User: The target is a DUF961 domain-containing protein from Collinsella: MAYKLDLNGHRFFLAGNSIAYEYDRATNQRTDKIEGVRFDVVDLQNGYEHLNVLVAGAPTLLFDPDNDEIPTGTEVVFTNLNARPYVGRNGRIAVTASADACRLANQQRGKE

The starting design is an 80-residue minibinder: MSKEELVRKAQQIGFLAVYAIEHIENPVEIDKFMDKRGEEAGLSEKLTDEIFDRVIELLQNGGFYEEKLLSLVEEIVRSQ

This is the structural model for those sequences.
């Protein structure tokens, strides 16, 4: 039985972001087609554990991973964050997550 | 299979592990997917399992870069 991961009301600091590329399942090779963005965040209410969140579609990087340094304490907010546990082959529990969108917590309202 | 070809096949399995973790919700189906693709690639079950678990650690410990995954998997293969 897996634990329920209720992250409602949690606050997250951004630690990194990177482009997620689509992989061709027939050839097992990466394409140049962008699937979305992976956000590496720190959960302030879970011992500062990292969470990797995939936002699919046409998301925008919040910071350029090659050229930007993310300021300490950069808070982000997710739309419809879903986190689920899964079990590795070694029997240890891990977490994967997805969301519909990610934005800086202090950004002007109206951005889609 | 040459060492270089084994590295390449294992790296493909590493990328498939990321895909499976992020897109397959049913853990039984993740296991089936990984077992099938590892066997098709000519990898031992042990190597496939190690790649999968190391990819999990990569995803949880500070983000994901393709270069990090490629290097991680090559190290696994060459340490065999």
């Amino acid at each position: 039985m897996a634990y329920k991961l209720d992250l409602n009301g949690h606050r997250f600091f951004l630690a990194g972001n990177s482009i997620a590329y689509e992989y061709d399942r027939a050839t097992n090779q990466r394409t140049d087609k962008i699937e979305g963005v992976r956000f590496d965040v720190v959960d302030l209410q879970n011992g500062y554990e990292h969470l990797n969140v995939l936002v699919a579609g046409a998301p925008t990087l919040l910071f350029d991973p090659d050229n930007d340094e993310i300021p300490t304490g950069t808070e982000v907010v997710f739309t419809n964050l879903n986190a689920r546990p899964y079990v590795g082959r070694n029997g240890r529990i891990a977490v994967t997550a997805s969301a519909d969108a990610c934005r800086l917590a202090n950004q002007q309202r109206g951005k889609e | 299979m040459s060492k270089e070809e084994l590295v390449r096949k294992a790296q493909q399995i590493g990328f498939l592990a990321v895909y499976a973790i992020e897109h397959i919700e049913n853990p039984v189906e993740i296991d089936k997917f990984m077992d099938k693709r590892g066997e098709e690639a000519g990898l031992s079950e042990k190597l496939t399992d190690e790649i999968f678990d190391r990819v999990i650690e990569l995803l949880q410990n500070g983000g994901f870069y393709e270069e990090k995954l490629l290097s991680l998997v090559e190290e696994i293969v060459r340490s065999q």

How does it sit on the target?

Model: The model finds no reliable placement for this helical binder. Every structure and every shift in binding discussed here is computed, not measured.

User: What does E66D do?

Model: It outperforms the start in silico and becomes the incumbent. The binder now settles into place, with Asp66 in helix 4 forming a salt bridge to target Arg30. The charge is unchanged, so the shorter side chain may position it better.

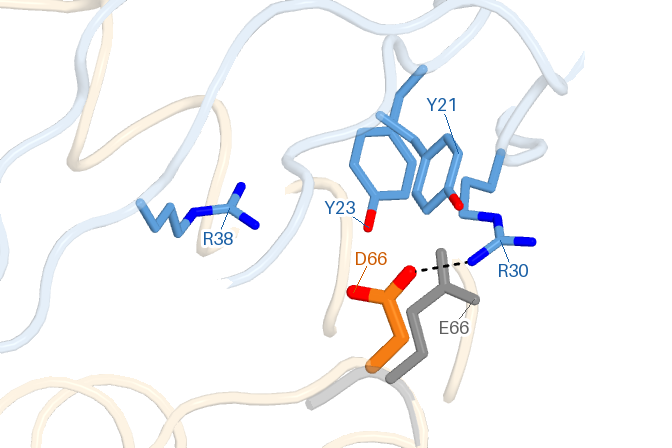
E66D, with the old side chain gray, the new one orange, and target Tyr21, Tyr23, Arg30 and Arg38 blue. Throughout, dashed lines are the polar contacts of just the one model drawn; a bond that most other predictions lack is treated as absent in the text.

User: And F15I/E22D/D31E?

Model: This design is less likely to bind, by the model, and its placement is uncertain. In the incumbent's first two helices, Phe15 rests against target Tyr23, while Glu22 and Asp31 pair with target Arg38 and Arg89 respectively. Both charges survive, suggesting that reach or aromatic packing matters.

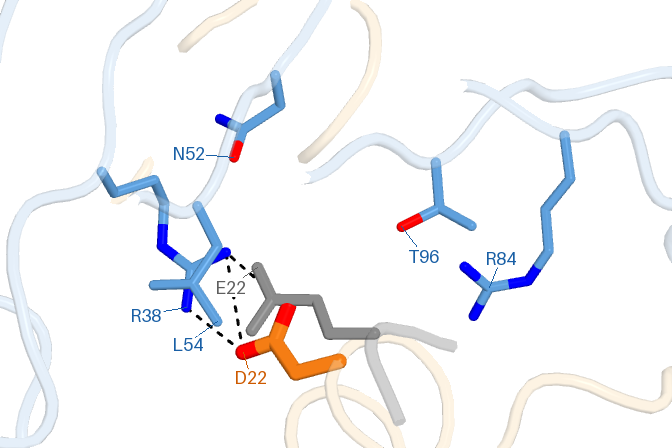
E22D near target Arg38, Leu54 and Arg84.

User: How about Q12W/E22L/D49N?

Model: It underperforms badly in silico, with no dependable pose. Tryptophan replaces the helix 1 glutamine lying against target Asn28, and the acids pairing with target Arg38 and Arg89 become neutral. Losing those salt bridges is a plausible cause.

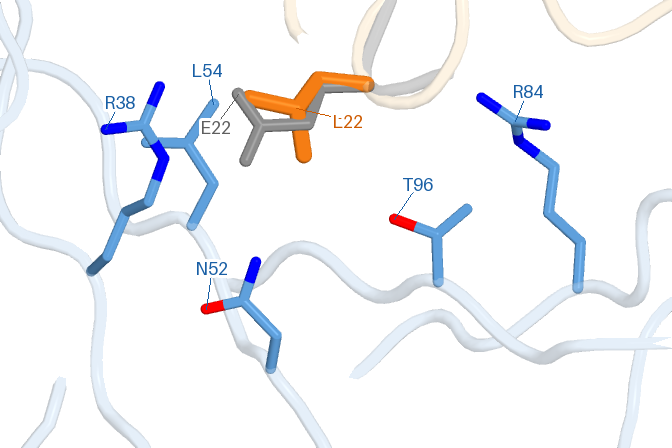
E22L overlaid on the earlier pose, near target Arg38 and Leu54.

User: What happens with Q60Y?

Model: By the model, binding becomes less likely. Gln60 in helix 3 fits against Ala94 on a target strand. Its slender polar side chain may suit that spot better than a ring, and with tyrosine the pose becomes uncertain.

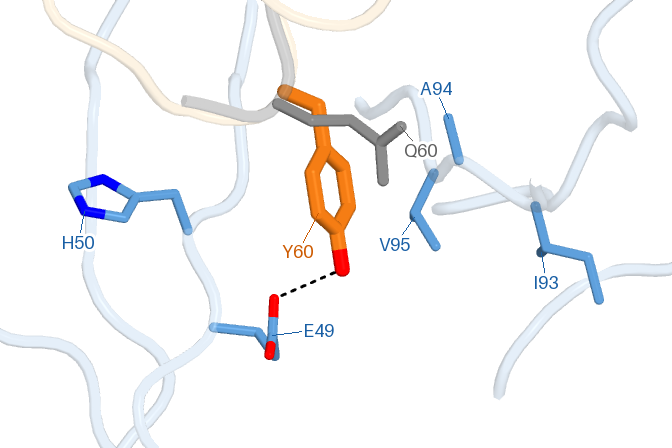
Q60Y beside target His50, Ala94 and Val95.

User: And Q12L?

Model: It underperforms the incumbent in silico and lacks a clear placement. Binder Gln12 meets Asn28 in a target loop, a polar neighbor that probably suits an amide better than a hydrophobic group.

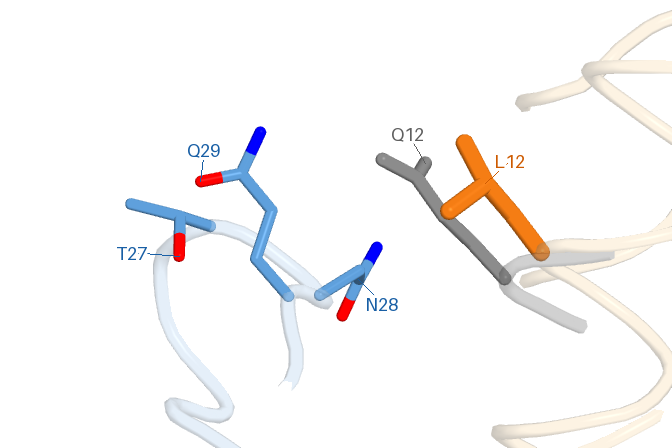
Q12L beside target Thr27, Asn28 and Gln29.

User: What about E22Q/E25T/Y65F?

Model: The model rates it far less likely to bind and cannot place it reliably. Gln22 lacks the charge that paired with target Arg38. In the incumbent's loops, Glu25 lies against target Ala2 and Arg84, and Tyr65 against target Ser18. Removing acids near arginines may hurt, though no change is isolated.

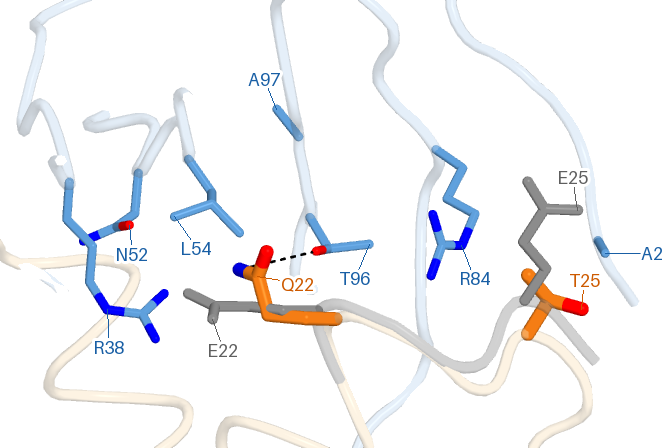
E22Q/E25T near target Ala2, Arg38 and Arg84.

User: How does H23Y fare?

Model: In silico, it underperforms by a wide margin. His23 in helix 1 hydrogen-bonds to target Glu35. The longer tyrosine probably cannot reproduce that geometry, and no convincing pose emerges.

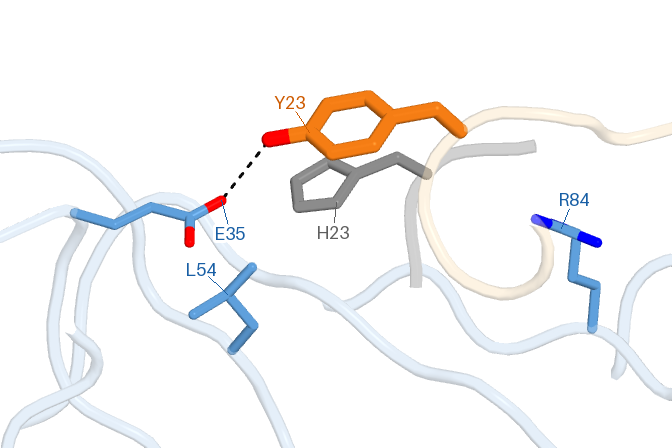
H23Y near target Glu35, Leu54 and Arg84.

User: And F15L/E22P/D31P?

Model: Binding is much less likely, by the model, and the placement is unresolved. The binder gives up its ring against target Tyr23 and acids facing target Arg38 and Arg89. Prolines may also distort helices 1 and 2.

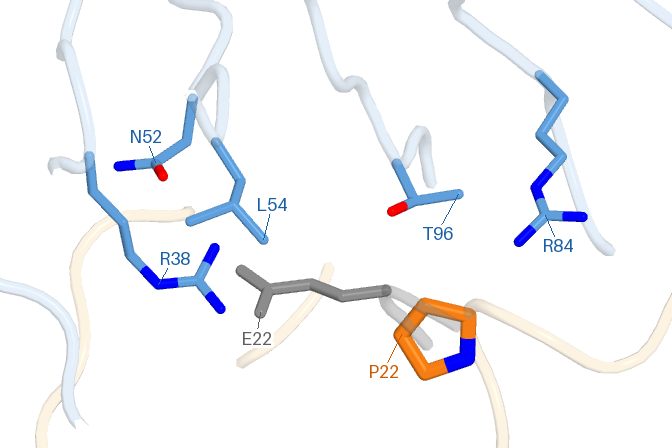
E22P near target Arg38, Asn52 and Leu54.

User: What comes of Y19N/F52H/D66S?

Model: It underperforms heavily in silico, without a settled pose. In the incumbent, Tyr19 hydrogen-bonds to target Arg25, Phe52 lies over target Gly88 and Arg89, and Asp66 pairs with target Arg30. Helices 1, 3 and 4 all change their contact surfaces, so any could be responsible.

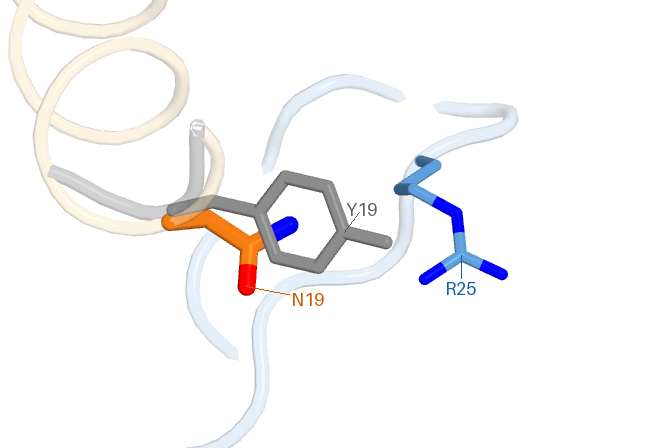
Y19N overlaid on the earlier pose, beside target Arg25.

User: And L16Q/M34D/G62T?

Model: This one is far less likely to bind, by the model, and has no reliable placement. Leu16 in the incumbent's helix 1 leans on target Asn28. Met34 in helix 2 only grazes target Arg89, as the binder's loop residue Gly62 does target Asp40 and His50. These light contacts do not explain so large a drop.

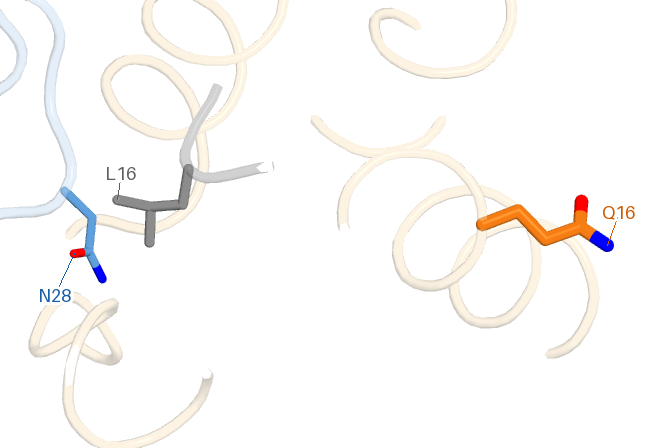
L16Q overlaid on the earlier pose, beside target Asn28.

User: What about L16Y/Y19E/M34D?

Model: It strongly underperforms in silico, with its pose in doubt. Glu19 and Asp34 could in principle pair with target Arg25 and Arg89, but placing acids near arginines is evidently not enough. Losing the Tyr19 ring or crowding target Asn28 may outweigh any attraction.

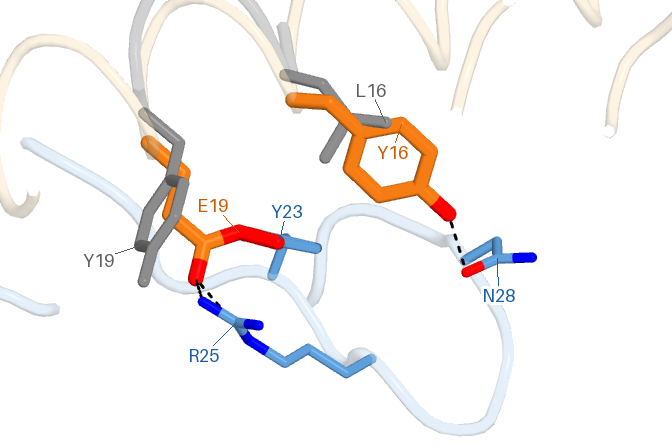
L16Y/Y19E near target Tyr23, Arg25 and Asn28.

User: And Q60L?

Model: By the model, it is less likely to bind, and its position on the target is unclear. Leucine might seem a natural partner for target Ala94, yet it falls behind glutamine, as tyrosine does. Both replacements lack the amide, which suggests that this position benefits from a flexible polar group beside the target strand.

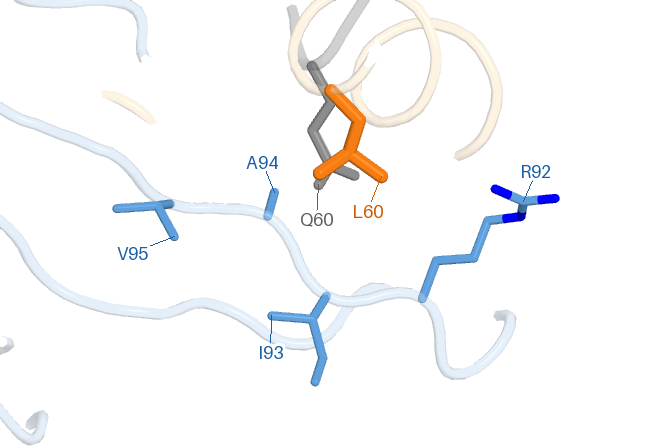
Q60L beside target Arg92, Ile93, Ala94 and Val95.

User: How does I56S do?

Model: It greatly outperforms the incumbent in silico and is carried forward with E66D. Ile56 in helix 3 rests against Tyr86 on a target strand. Serine keeps that contact and adds a hydrogen bond, while binder Phe52 now reaches the same ring. The small polar side chain may both satisfy the tyrosine's hydroxyl and make room for its neighbor.

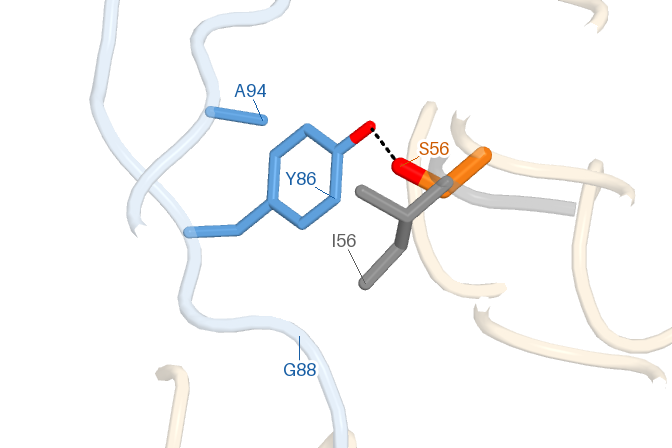
I56S near target Tyr86, Gly88 and Ala94.

User: What does F52Y do?

Model: It underperforms the new incumbent in silico. Binder Phe52 spreads across target Tyr86, Gly88 and Arg89. Tyrosine trades that packing for a hydrogen bond to the backbone of target Val87, and binder Asp31 loses its backbone hydrogen bond to target Arg89. Accommodating the extra hydroxyl probably shifts the ring out of a snug seat.

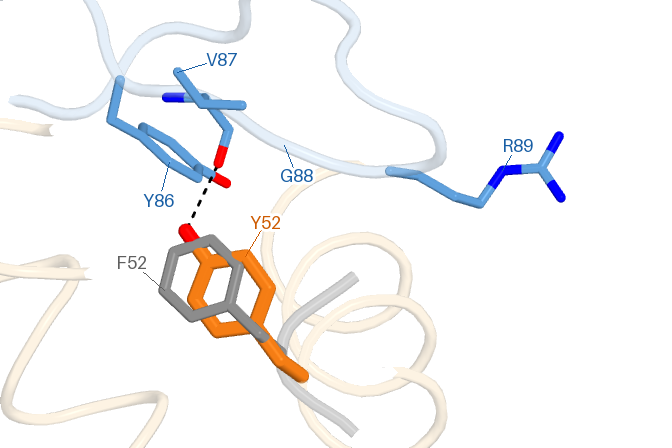
F52Y near target Tyr86, Val87, Gly88 and Arg89.

User: How about L16D/S56I/D66Y?

Model: The design is much less likely to bind, by the model. Binder Leu16, which in the current incumbent lies against target Tyr23, becomes an aspartate paired with target Arg25, and binder Tyr19 loses its hydrogen bond to that arginine. Tyr66 touches target Tyr23 and Asn28 and bonds to the latter's backbone, but gives up the salt bridge to target Arg30. Restoring Ile56 removes both the hydrogen bond to target Tyr86 and the packing of binder Phe52 against it. Given the result for I56S alone, that reversal probably accounts for part of the drop.

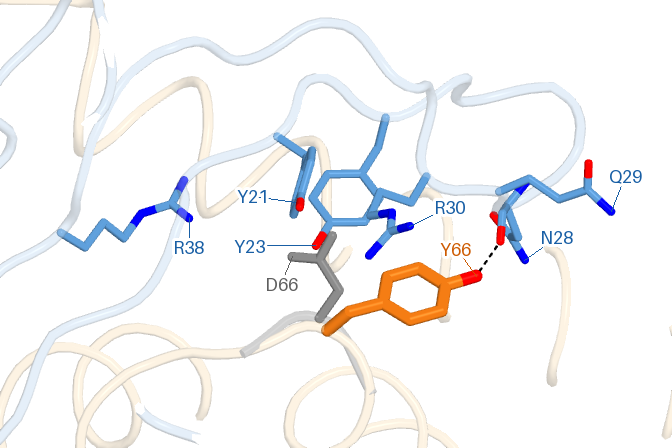
D66Y near target Tyr23, Asn28, Arg30 and Arg38.

User: And F15L/F52Q/N61Y?

Model: In silico, it underperforms severely. Leu15 fails to hold the contact that phenylalanine makes with target Tyr23. Gln52 hydrogen-bonds to target Tyr86 and Arg89 but packs only against the arginine, while position 61 in helix 3 merely skims the area around target His50 with either side chain. Elsewhere, binder Glu57 gains a salt bridge to target Arg92, but binder Ile21, Glu22 and Glu25 all lose packing. The new polar contacts seem a poor exchange for the phenylalanine rings, though the changes cannot be judged separately.

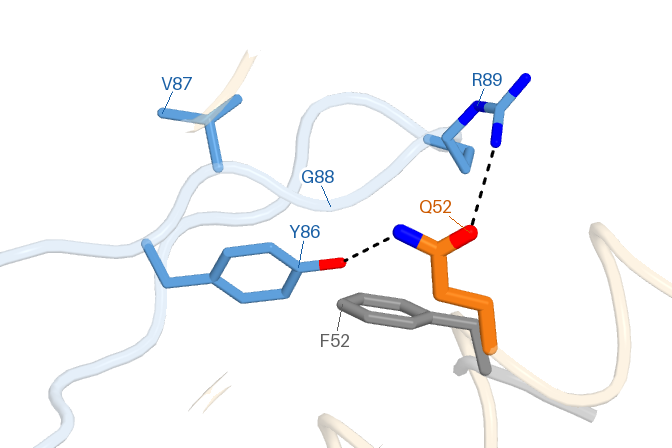
F52Q near target Tyr86, Val87, Gly88 and Arg89.

User: What happens with L16A/D53N/L70E?

Model: It is far more likely to bind, by the model, and becomes the incumbent. Ala16 still touches target Tyr23. Asn53 in helix 3 keeps the aspartate's hydrogen bonds to the backbone of target Arg89 and Asn90, and position 70 in helix 4 makes no lasting contact before or after.

The differences appear nearby. Binder Gln12 moves from target Asn28 to Gln29 and bonds to the backbone of target Arg30, a residue that binder Phe15 now also reaches. Meanwhile, hydrogen bonds from binder Tyr19 to target Arg25 and from the binder's Ile24 backbone to target Arg84 disappear. The smaller alanine may let helix 1 settle differently, but the contacts do not clearly explain the size of the gain, and no single change can take the credit.

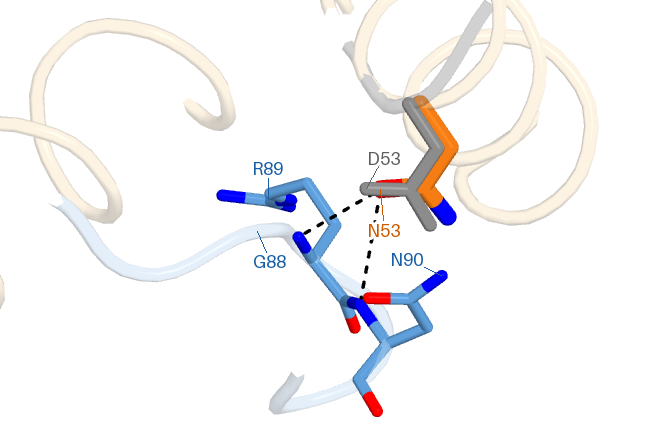
D53N beside target Gly88, Arg89 and Asn90.

User: And V18T/L58E/N61A?

Model: This design underperforms the incumbent in silico. Before and after, binder positions 18 and 61 only brush target Arg38 and His50 respectively, and position 58 in helix 3 has no stable target contact. Elsewhere, binder Gln12 loses its hold on target Gln29 and Arg30, and binder Glu40 its hydrogen bond to target Asn28. New bonds from binder Arg37 to target Tyr23 and from binder Asp66 to the backbone of target Tyr21 apparently do not compensate. The effect looks indirect, perhaps because polar replacements for valine and leucine disturb packing between the binder's helices.

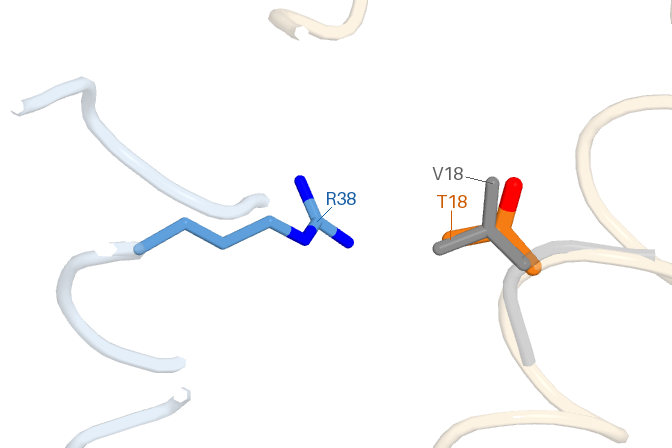
V18T beside target Arg38.

User: Which design is best overall?

Model: The one carrying L16A/D53N/I56S/E66D/L70E, which far outperforms the start in silico and has a confidently predicted interface. Its sequence is: MSKEELVRKAQQIGFAAVYAIEHIENPVEIDKFMDKRGEEAGLSEKLTDEIFNRVSELLQNGGFYDEKLESLVEEIVRSQ

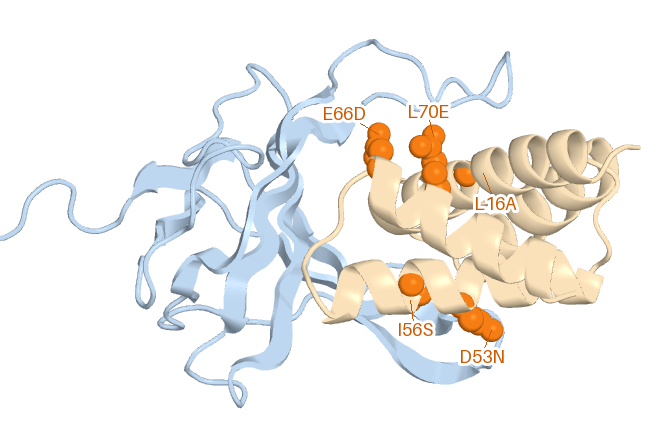
The final complex, with the target pale blue, the binder pale orange and the side chains that differ from the start as orange spheres.

User: What does this target want from a binder?

Model: The predictions favor well-placed acids facing the target's arginines: binder Asp66 with Arg30 and Arg38, binder Glu22 with Arg38, and binder Asp31, Asp35 and Asp49 around Arg89. Length matters as well as charge, since aspartate beats glutamate at position 66.

They also favor aromatic packing, with binder Phe15 and Tyr19 against target Tyr23, and binder Phe52 across target Tyr86, Gly88 and Arg89. Polar side chains complete the modelled fit: a small Ser56 bonding to target Tyr86, His23 to target Glu35, and Gln12 and Gln60 to the target backbone at Arg30 and Val95. Binder Ala16, Asn53 and Glu70 are supported only as a group.

The model disfavors leucine at binder positions 12 and 60, tyrosine at 23, 52 and 60, and isoleucine at 56. Less directly, the combined changes argue against removing interface acids, putting prolines in helices, or trading aromatic packing for extra hydrogen bonds.